Client: The target is KLTH0G17842p from Lachancea, with this sequence: MKNDVDAAISSRSTRPKKMDASEHPSHSGGQLLYLNAETGLEASDSPGCFQYIADKVLPSLLGELDLPKCYVRYLSKNTKIEEYVADLASQFADNKALVLYSYGSHVQKAVTIIELAKRRIAVETPGAGLDHRNKLSRFVNIVPGRNELLERKINVPILVALITRKTDAPLR

The starting minibinder is: NKELSEFFKDFIESVDKLSDEAIELKIEIILTYFLQDEDKEEFKKDIKKAMKKYKGNKKVMKVLKKLLKKIEKKMQ

Here is the predicted structure of the unmutated complex.
């Protein structure tokens, strides 16, 4: 009667405003793919996607990191640029390799933060020499097209930036 | 595509201040993430409009020509 369908919807829907929590078109788990594997995530779930990148994407792109020597940090559009830049420069001064990552709509600000951090490092540690490498990957967001027989695959960029001291060139 | 337009405008206004590495990265991000097949013709028009606006700026023109060339290759 009403409890078998209502219970499933109620247990899944959020209660804030509780008007349209379960009526969105196609955000169910598994919309994002990484390397053809279902992630169980939606692109709008920034905390989930950042965690997935740290857990699955970074090892896939970089192998195992020597964590005591690395500073691993996501770059979000919602964090103040100067706080990121100051933090990254401080960690580089402490001889940490910077492993920075971002995805989707966060990437534009992340590129700005990386450029500013490199400039600050150059000013504050002018003899240190730095090496900067970028790796791009992507989530694939599968959404229904207007025709239900045709799915649309939308790329969602993943940016991983590595900023390290040059290994065999202690100067410049 | 509002995200594409905003990213592109910010990118082009900042080209003179970006390293070559950041420029190449932003080009790749546009082509990989923001540009969808249905946006290609309108985005080409935006690029050509920017080419007129930045005609005297060699660095910006190089970026715009590279974007246009890569878009035309993706259209087959």
């Amino acid at each position: 009667m009403k409890n078998d369908v209502d219970a499933a919807i109620s247990s899944r829907s959020t209660r804030p405003k509780k008007m349209d929590a379960s009526e969105h078109p196609s955000h169910s788990g598994g919309q994002l793919l990484y390397l053809n594997a279902e992630t169980g995530l939606e692109a709008s779930d920034s905390p989930g996607c950042f965690q997935y990148i740290a857990d699955k994407v970074l090892p896939s792109l970089l192998g195992e990191l020597d964590l005591p020597k690395c500073y691993v940090r996501y770059l979000s559009k919602n964090t103040k640029i100067e706080e990121y830049v100051a933090d990254l420069a401080s960690q580089f001064a402490d001889n940490k390799a910077l492993v920075l990552y971002s995805y989707g709509s966060h990437v534009q600000k992340a590129v700005t933060i990386i450029e500013l951090a490199k400039r600050r490092i150059a000013v504050e540690t002018p003899g240190a020499g730095l090496d900067h490498r970028n790796k791009l990957s992507r989530f694939v967001n599968i959404v229904p097209g207007r025709n239900e027989l045709l799915e649309r695959k939308i790329n969602v960029p993943i940016l991983v930036a590595l900023i390290t001291r040059k290994t065999d060139a202690p100067l410049r | 595509n509002k995200e594409l337009s905003e990213f592109f405008k910010d990118f082009i206004e900042s080209v003179d201040k970006l390293s070559d590495e950041a420029i190449e990265l932003k080009i790749e991000i546009i082509l990989t993430y923001f540009l969808q097949d249905e946006d290609k013709e309108e985005f080409k028009k935006d690029i050509k409009k920017a080419m007129k606006k930045y005609k005297g700026n060699k660095k910006v023109m190089k970026v715009l020509k590279k974007l246009l060339k890569k878009i035309e290759k993706k259209m087959q």

Consultant: All the structures and binding outcomes here are computed predictions, and none has been measured.

Client: The first trial puts asparagine in place of the binder's Leu25 and alanine in place of Lys26. What happens?

Consultant: Both sit in binder helix 2, Leu25 against the target's Asn134, Leu136 and Leu159, and Lys26 against its Val111. Predicted binding is far weaker. No reliable bound arrangement emerges, perhaps because the replacements cover this largely hydrophobic surface poorly. The starting design remains the template, the best design so far, on which each trial builds.

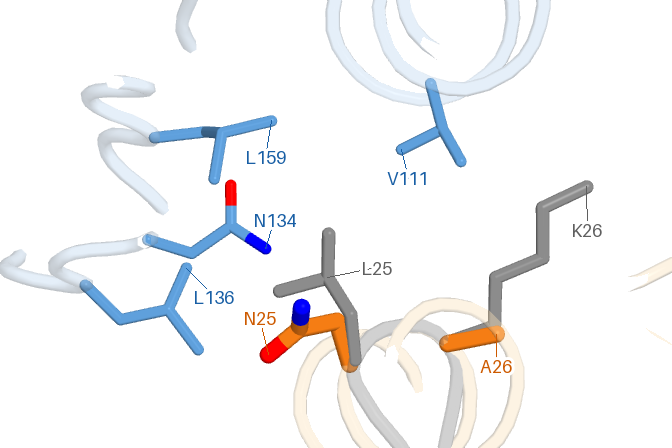
Asparagine in place of Leu25 and alanine in place of Lys26, overlaid on the earlier pose, with old side chains gray, new ones orange and target Val111, Asn134, Leu136 and Leu159 blue. These views use one predicted model apiece and draw its polar contacts as dashes; a bond that most other predictions lack is treated as absent in the text.

Client: What about leucine in place of Phe11 and aspartate in place of Glu38?

Consultant: Phe11, in helix 1, has no lasting target contact, while loop residue Glu38 forms a salt bridge with target Arg152. The variant ranks better and becomes the template. Neither new residue steadily touches the target, though binder Lys26 gains a hydrogen bond to target Gln108's backbone. The contacts don't reveal which substitution helps.

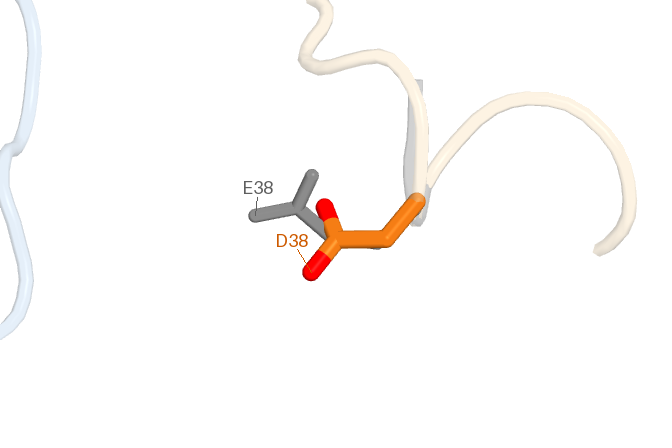
Aspartate in place of Glu38, with the old binder overlaid and no target residue nearby.

Client: And tyrosine in place of Ala22, with asparagine in place of Ile29?

Consultant: In helix 2, Ala22 grazes target Val111 and Glu115, and Ile29 rests on target Leu136 and Pro157. The modelled interaction gets much weaker, with no dependable placement of the binder. Tyrosine may crowd a tight space, or polar asparagine may suit the hydrophobic patch poorly.

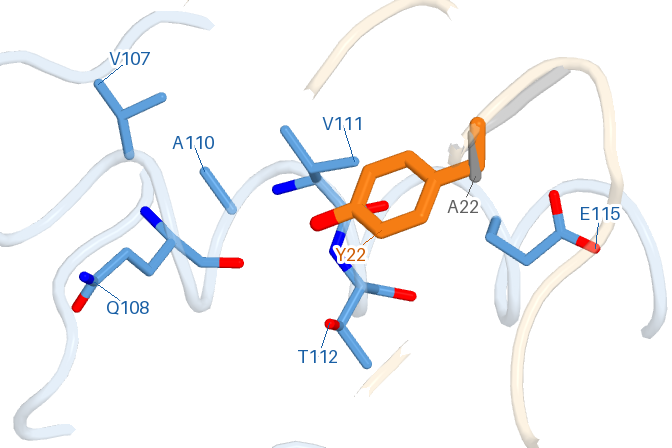
Tyrosine in place of Ala22, overlaid on the earlier pose near target Val111, Thr112 and Glu115.

Client: How about isoleucine in place of Leu25 and arginine in place of Lys26?

Consultant: Leu25 lies against target Val111, Asn134, Leu136 and Leu159; Lys26 touches Val111 and bonds to target Gln108's backbone. This pair ranks far worse. The binder shifts, and Ile25 retains only Val111, whereas Arg26 keeps lysine's contacts and adds a hydrogen bond to target Thr112. Isoleucine's branching near the backbone may fit badly here.

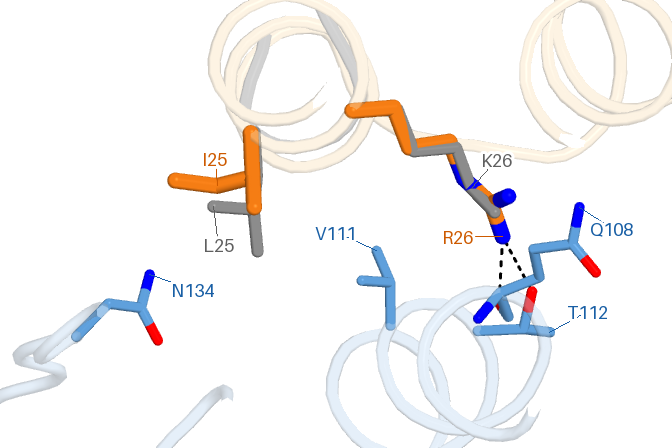
Isoleucine in place of Leu25 and arginine in place of Lys26 near target Gln108, Val111, Thr112 and Asn134, with the old binder overlaid.

Client: What comes of leucine in place of Ala22 and histidine in place of Leu25?

Consultant: Ala22 skims target Val111 and Glu115, beside the patch Leu25 covers. The variant is predicted to bind far more weakly and finds no convincing position. Extra bulk at 22 or a polar ring at 25 could be responsible.

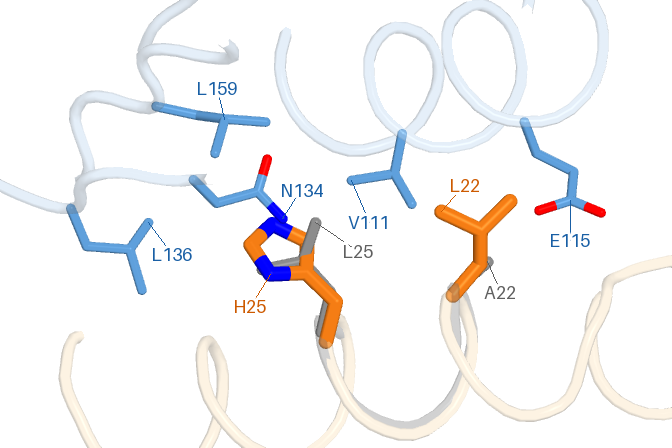
Leucine in place of Ala22 and histidine in place of Leu25, overlaid on the earlier pose near target Val111, Glu115 and Leu159.

Client: Next, histidine in place of Ser19 and leucine in place of Gln36?

Consultant: Loop residue Ser19 hydrogen-bonds to target Glu115; Gln36, in helix 2, has no regular partner. Predicted binding is weaker. His19 still bonds to Glu115 and Leu36 brushes target Lys153, but binder Glu28 and Tyr33 leave target Leu136. That lost packing may be the cost.

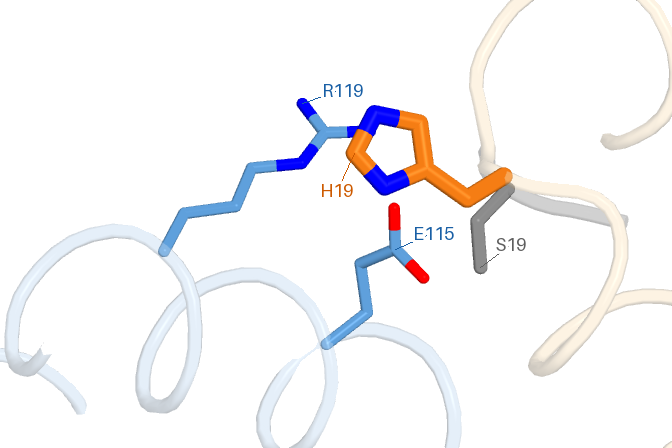
Histidine in place of Ser19, near target Glu115 and Arg119.

Client: Asparagine in place of Asp10, and proline in place of Lys17?

Consultant: Asp10, in helix 1, touches target Gln108, and loop residue Lys17 bonds through its backbone to target Arg119. The pair ranks worse. Both contacts survive and binder Asp38 gains a salt bridge to target Arg152, so the contacts leave this unexplained.

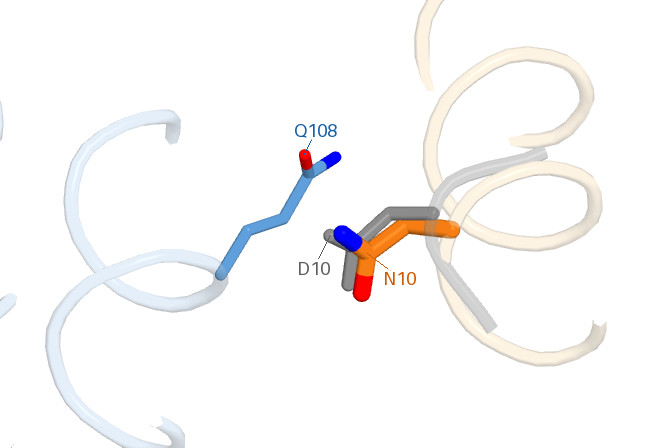
Asparagine in place of Asp10, beside target Gln108.

Client: What about tryptophan in place of Glu28 and glutamate in place of Leu35?

Consultant: Both are in helix 2, where Glu28 meets target Leu136 and Leu35 has no consistent contact. The modelled interaction gets stronger, making this the template. Trp28 covers target Leu136 and Pro157 as the binder shifts, and binder Ile29 moves to target Val107. Glu35 stays unengaged. A broad aromatic ring plausibly suits this nonpolar surface better than a carboxylate, though neither substitution is tested alone.

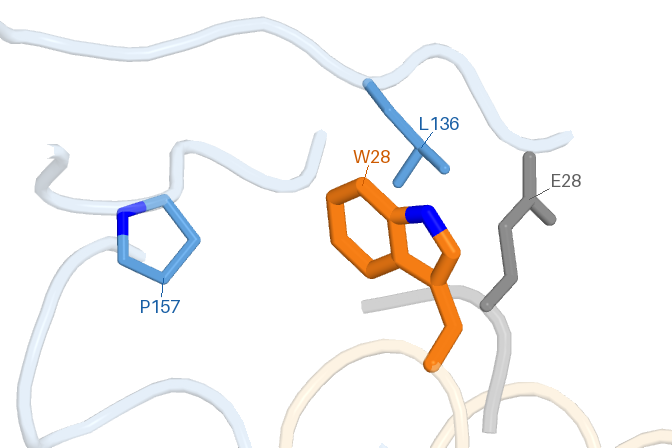
Tryptophan in place of Glu28, with target Leu136 and Pro157.

Client: And alanine in place of Lys26, with glutamate in place of Gln36?

Consultant: Lys26 now touches target Gln108 and Val111 and bonds to Thr112. Gln36 lies along target Ile154 and Asn155, bonding to the latter's backbone. These substitutions are expected to reduce affinity. The binder moves and neither replacement holds a contact, so losing either anchor could explain it.

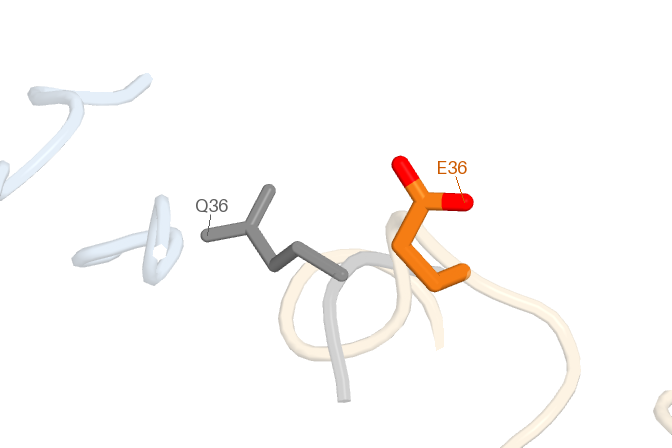
Glutamate in place of Gln36, with the old binder overlaid and no target residue nearby.

Client: How do alanine in place of Tyr33 and lysine in place of Gln36 fare?

Consultant: Tyr33, in helix 2, rests on target Pro157 and bonds to Gly104's backbone; Gln36 holds target Ile154 and Asn155. The variant ranks worse. In a shifted pose, Ala33 keeps Pro157 and Lys36 merely grazes target Lys153. The missing hydrogen bonds to the target's backbone probably matter.

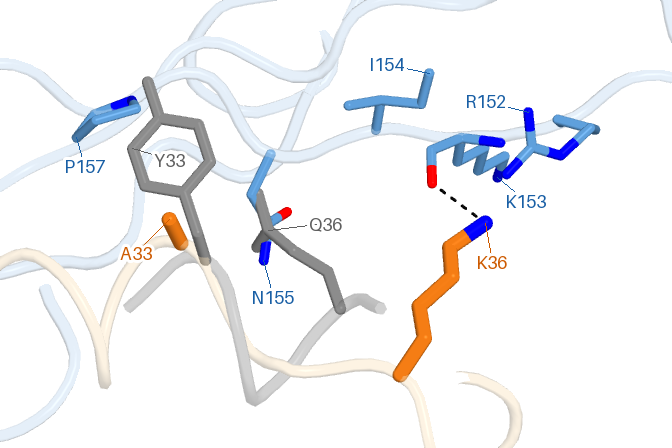
Alanine in place of Tyr33 and lysine in place of Gln36 near target Lys153, Asn155 and Pro157, with the old binder overlaid.

Client: Glutamine in place of Lys17, and methionine in place of Lys26?

Consultant: Lys17's backbone bonds to target Arg119, while Lys26 reaches target Gln108, Val111 and Thr112. Predicted binding is much weaker. The binder shifts; Gln17 preserves the backbone bond, but Met26 keeps only Val111. Methionine lacks lysine's hydrogen-bonding tip, which may account for part of the loss.

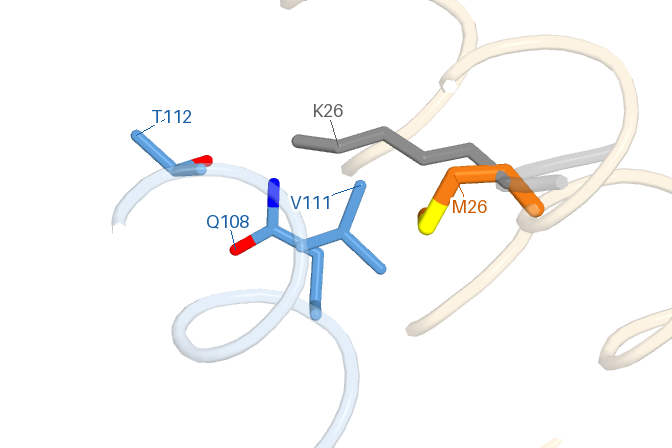
Methionine in place of Lys26, near target Gln108, Val111 and Thr112.

Client: Next, glycine in place of Asp10 and leucine in place of Lys17?

Consultant: Asp10 leans on target Gln108, and Lys17 has its backbone bond to target Arg119. This variant is predicted to bind more tightly and becomes the template. Gly10 hardly reaches Gln108, and Leu17 keeps the bond. The binder resettles: its Glu6 backbone bonds to target Gln108, its Phe7 meets target Val107, and its Glu21 pairs with target Lys118. Removing the side chain at 10 may permit this, but leucine could also contribute.

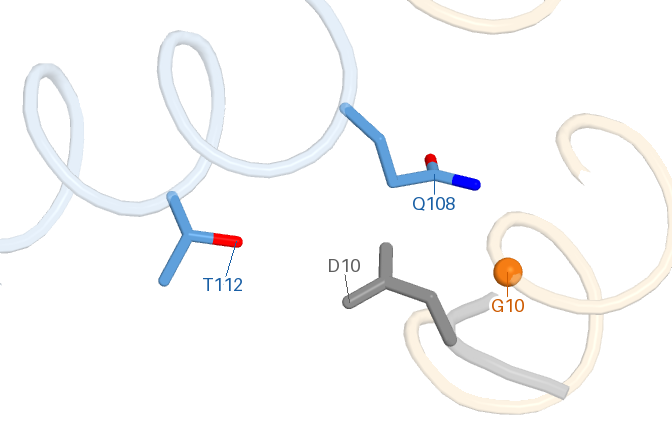
Glycine in place of Asp10, near target Gln108 and Thr112.

Client: What about serine in place of Asn1 and tyrosine in place of Glu3?

Consultant: Terminal Asn1 brushes target Ile154, and Glu3, in helix 1, skims target Ser105. The modelled interaction gets weaker. Tyr3 settles against target Gly104, Ile154, Val156 and Pro157, but binder Leu25 loses target Leu159, and binder Ile29 loses target Val107 and Pro157. New contacts at the edge seem to displace central ones.

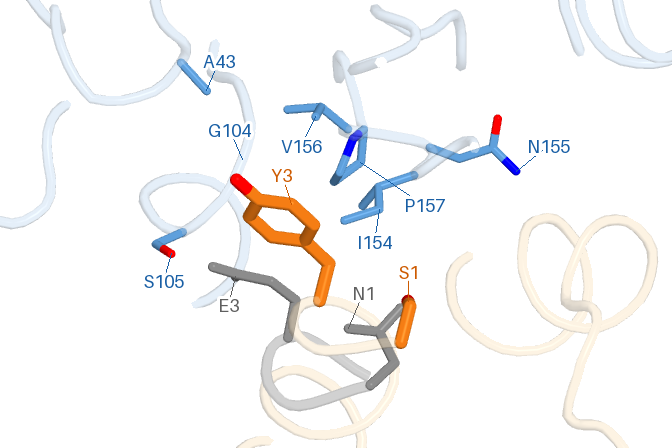
Serine in place of Asn1 and tyrosine in place of Glu3, near target Gly104, Ile154, Val156 and Pro157.

Client: And isoleucine in place of both Leu18 and Leu25?

Consultant: Loop residue Leu18 lies on target Glu115, and Leu25 on target Val111, Asn134 and Leu159. The result ranks far worse. Ile18 only grazes target Glu115 and Arg119, and Ile25 loses Val111. Shape apparently matters even when hydrophobicity is preserved.

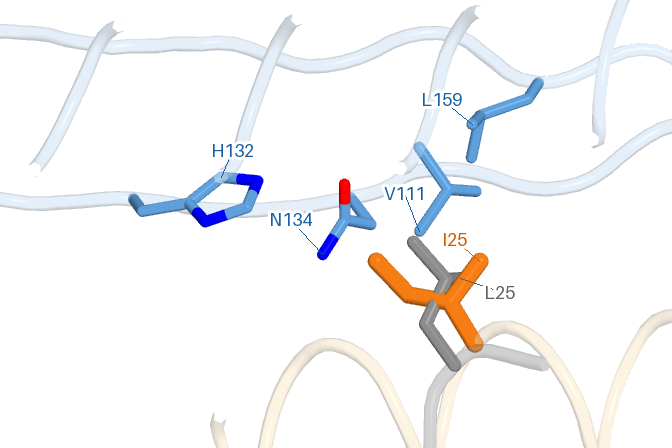
Isoleucine in place of Leu25, near target Val111, His132, Asn134 and Leu159.

Client: How about arginine in place of both Glu21 and Lys66?

Consultant: Glu21, in helix 2, forms a salt bridge with target Lys118 and bonds to target His132. Lys66, in helix 4, has no lasting contact. Predicted binding is about the same, so the template stays. Arg21 sits near the like-charged Lys118, perhaps offsetting that by resting on His132 and bonding to its backbone.

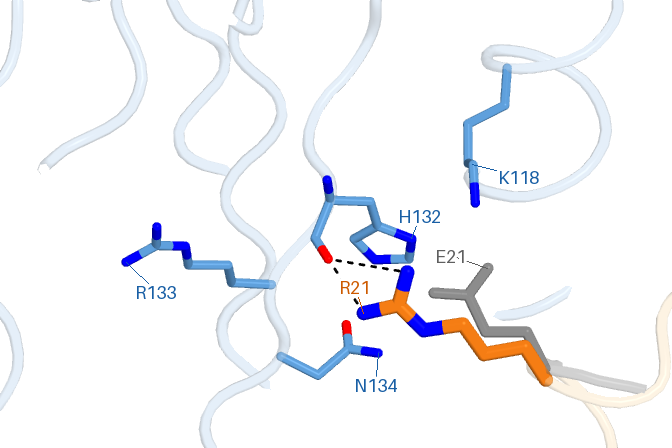
Arginine in place of Glu21, near target Lys118, His132, Arg133 and Asn134.

Client: Methionine in place of Phe7, and glutamine in place of Leu17?

Consultant: Phe7, in helix 1, covers target Val107 and Gln108; Leu17's backbone bonds to target Arg119. The pair is expected to reduce affinity sharply. Gln17 keeps its bond, but Met7 touches only Gln108, and the shifted binder loses its salt bridge to target Lys118. The rigid ring may help seat helix 1, although glutamine could share the blame.

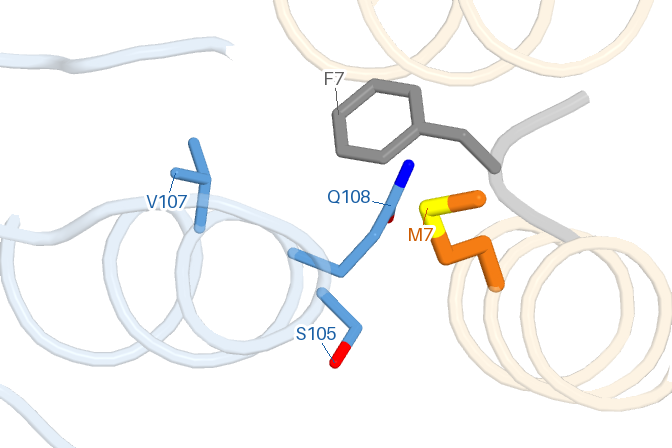
Methionine in place of Phe7, near target Ser105, Val107 and Gln108.

Client: What happens with aspartate in place of Ser14 and arginine in place of Glu21?

Consultant: Ser14, in helix 1, has no regular partner, while Glu21 engages target Lys118 and His132. Predicted binding is far weaker. Asp14 bonds to target Thr112 and Arg21 holds His132, but binder Leu25 and Trp28 leave target Asn134, and binder Ile29 leaves target Leu136. Since Arg21 is tolerated in the previous trial, aspartate is the likelier cause, perhaps by disturbing the central packing.

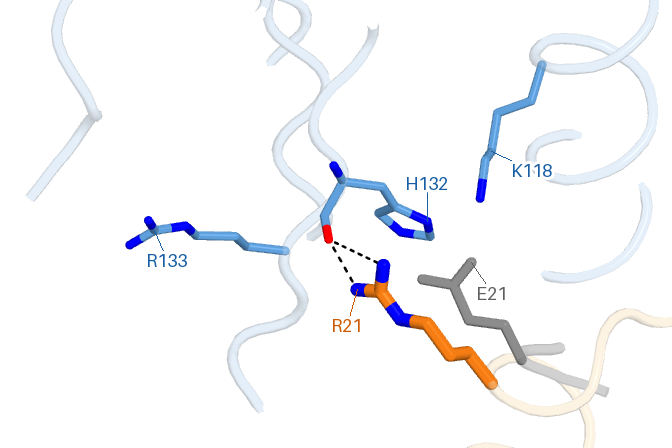
Arginine in place of Glu21, near target Lys118, His132 and Arg133.

Client: Which design is best overall?

Consultant: The template carrying Gly10, Leu11, Leu17, Trp28, Glu35 and Asp38, which ranks far better than the start and has a confidently predicted interface. Its sequence is: NKELSEFFKGLIESVDLLSDEAIELKIWIILTYFEQDDDKEEFKKDIKKAMKKYKGNKKVMKVLKKLLKKIEKKMQ

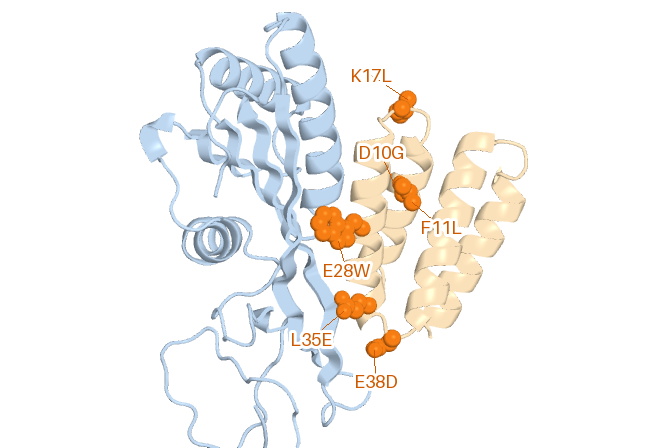
The final complex, with the target pale blue, the binder pale orange and side chains that differ from the start as orange spheres.

Client: So what does this target want from a binder?

Consultant: The predictions favor a hydrophobic face on binder helix 2: leucine at 25, tryptophan at 28 and isoleucine at 29, covering target Val107, Val111, Leu136, Pro157 and Leu159. Around it, they favor aromatic rings at 7 and 33, a small residue at 22, and side chains that can both pack and hydrogen-bond, as Lys26 and Gln36 do. At the rim, binder Ser19 bonds to target Glu115, and acidic residues at 21, 35 and 38 pair with target Lys118, Arg138 and Arg152, though the charge at 21 looks negotiable. Positions 17 and 32 bond through their backbones to target Arg119 and Asn155.

Because substitutions come in pairs, these preferences are inferences. The predictions argue against replacing Leu25, even with isoleucine, stripping the polar tip from 26, placing aspartate at 14, or adding peripheral contacts at the expense of central packing.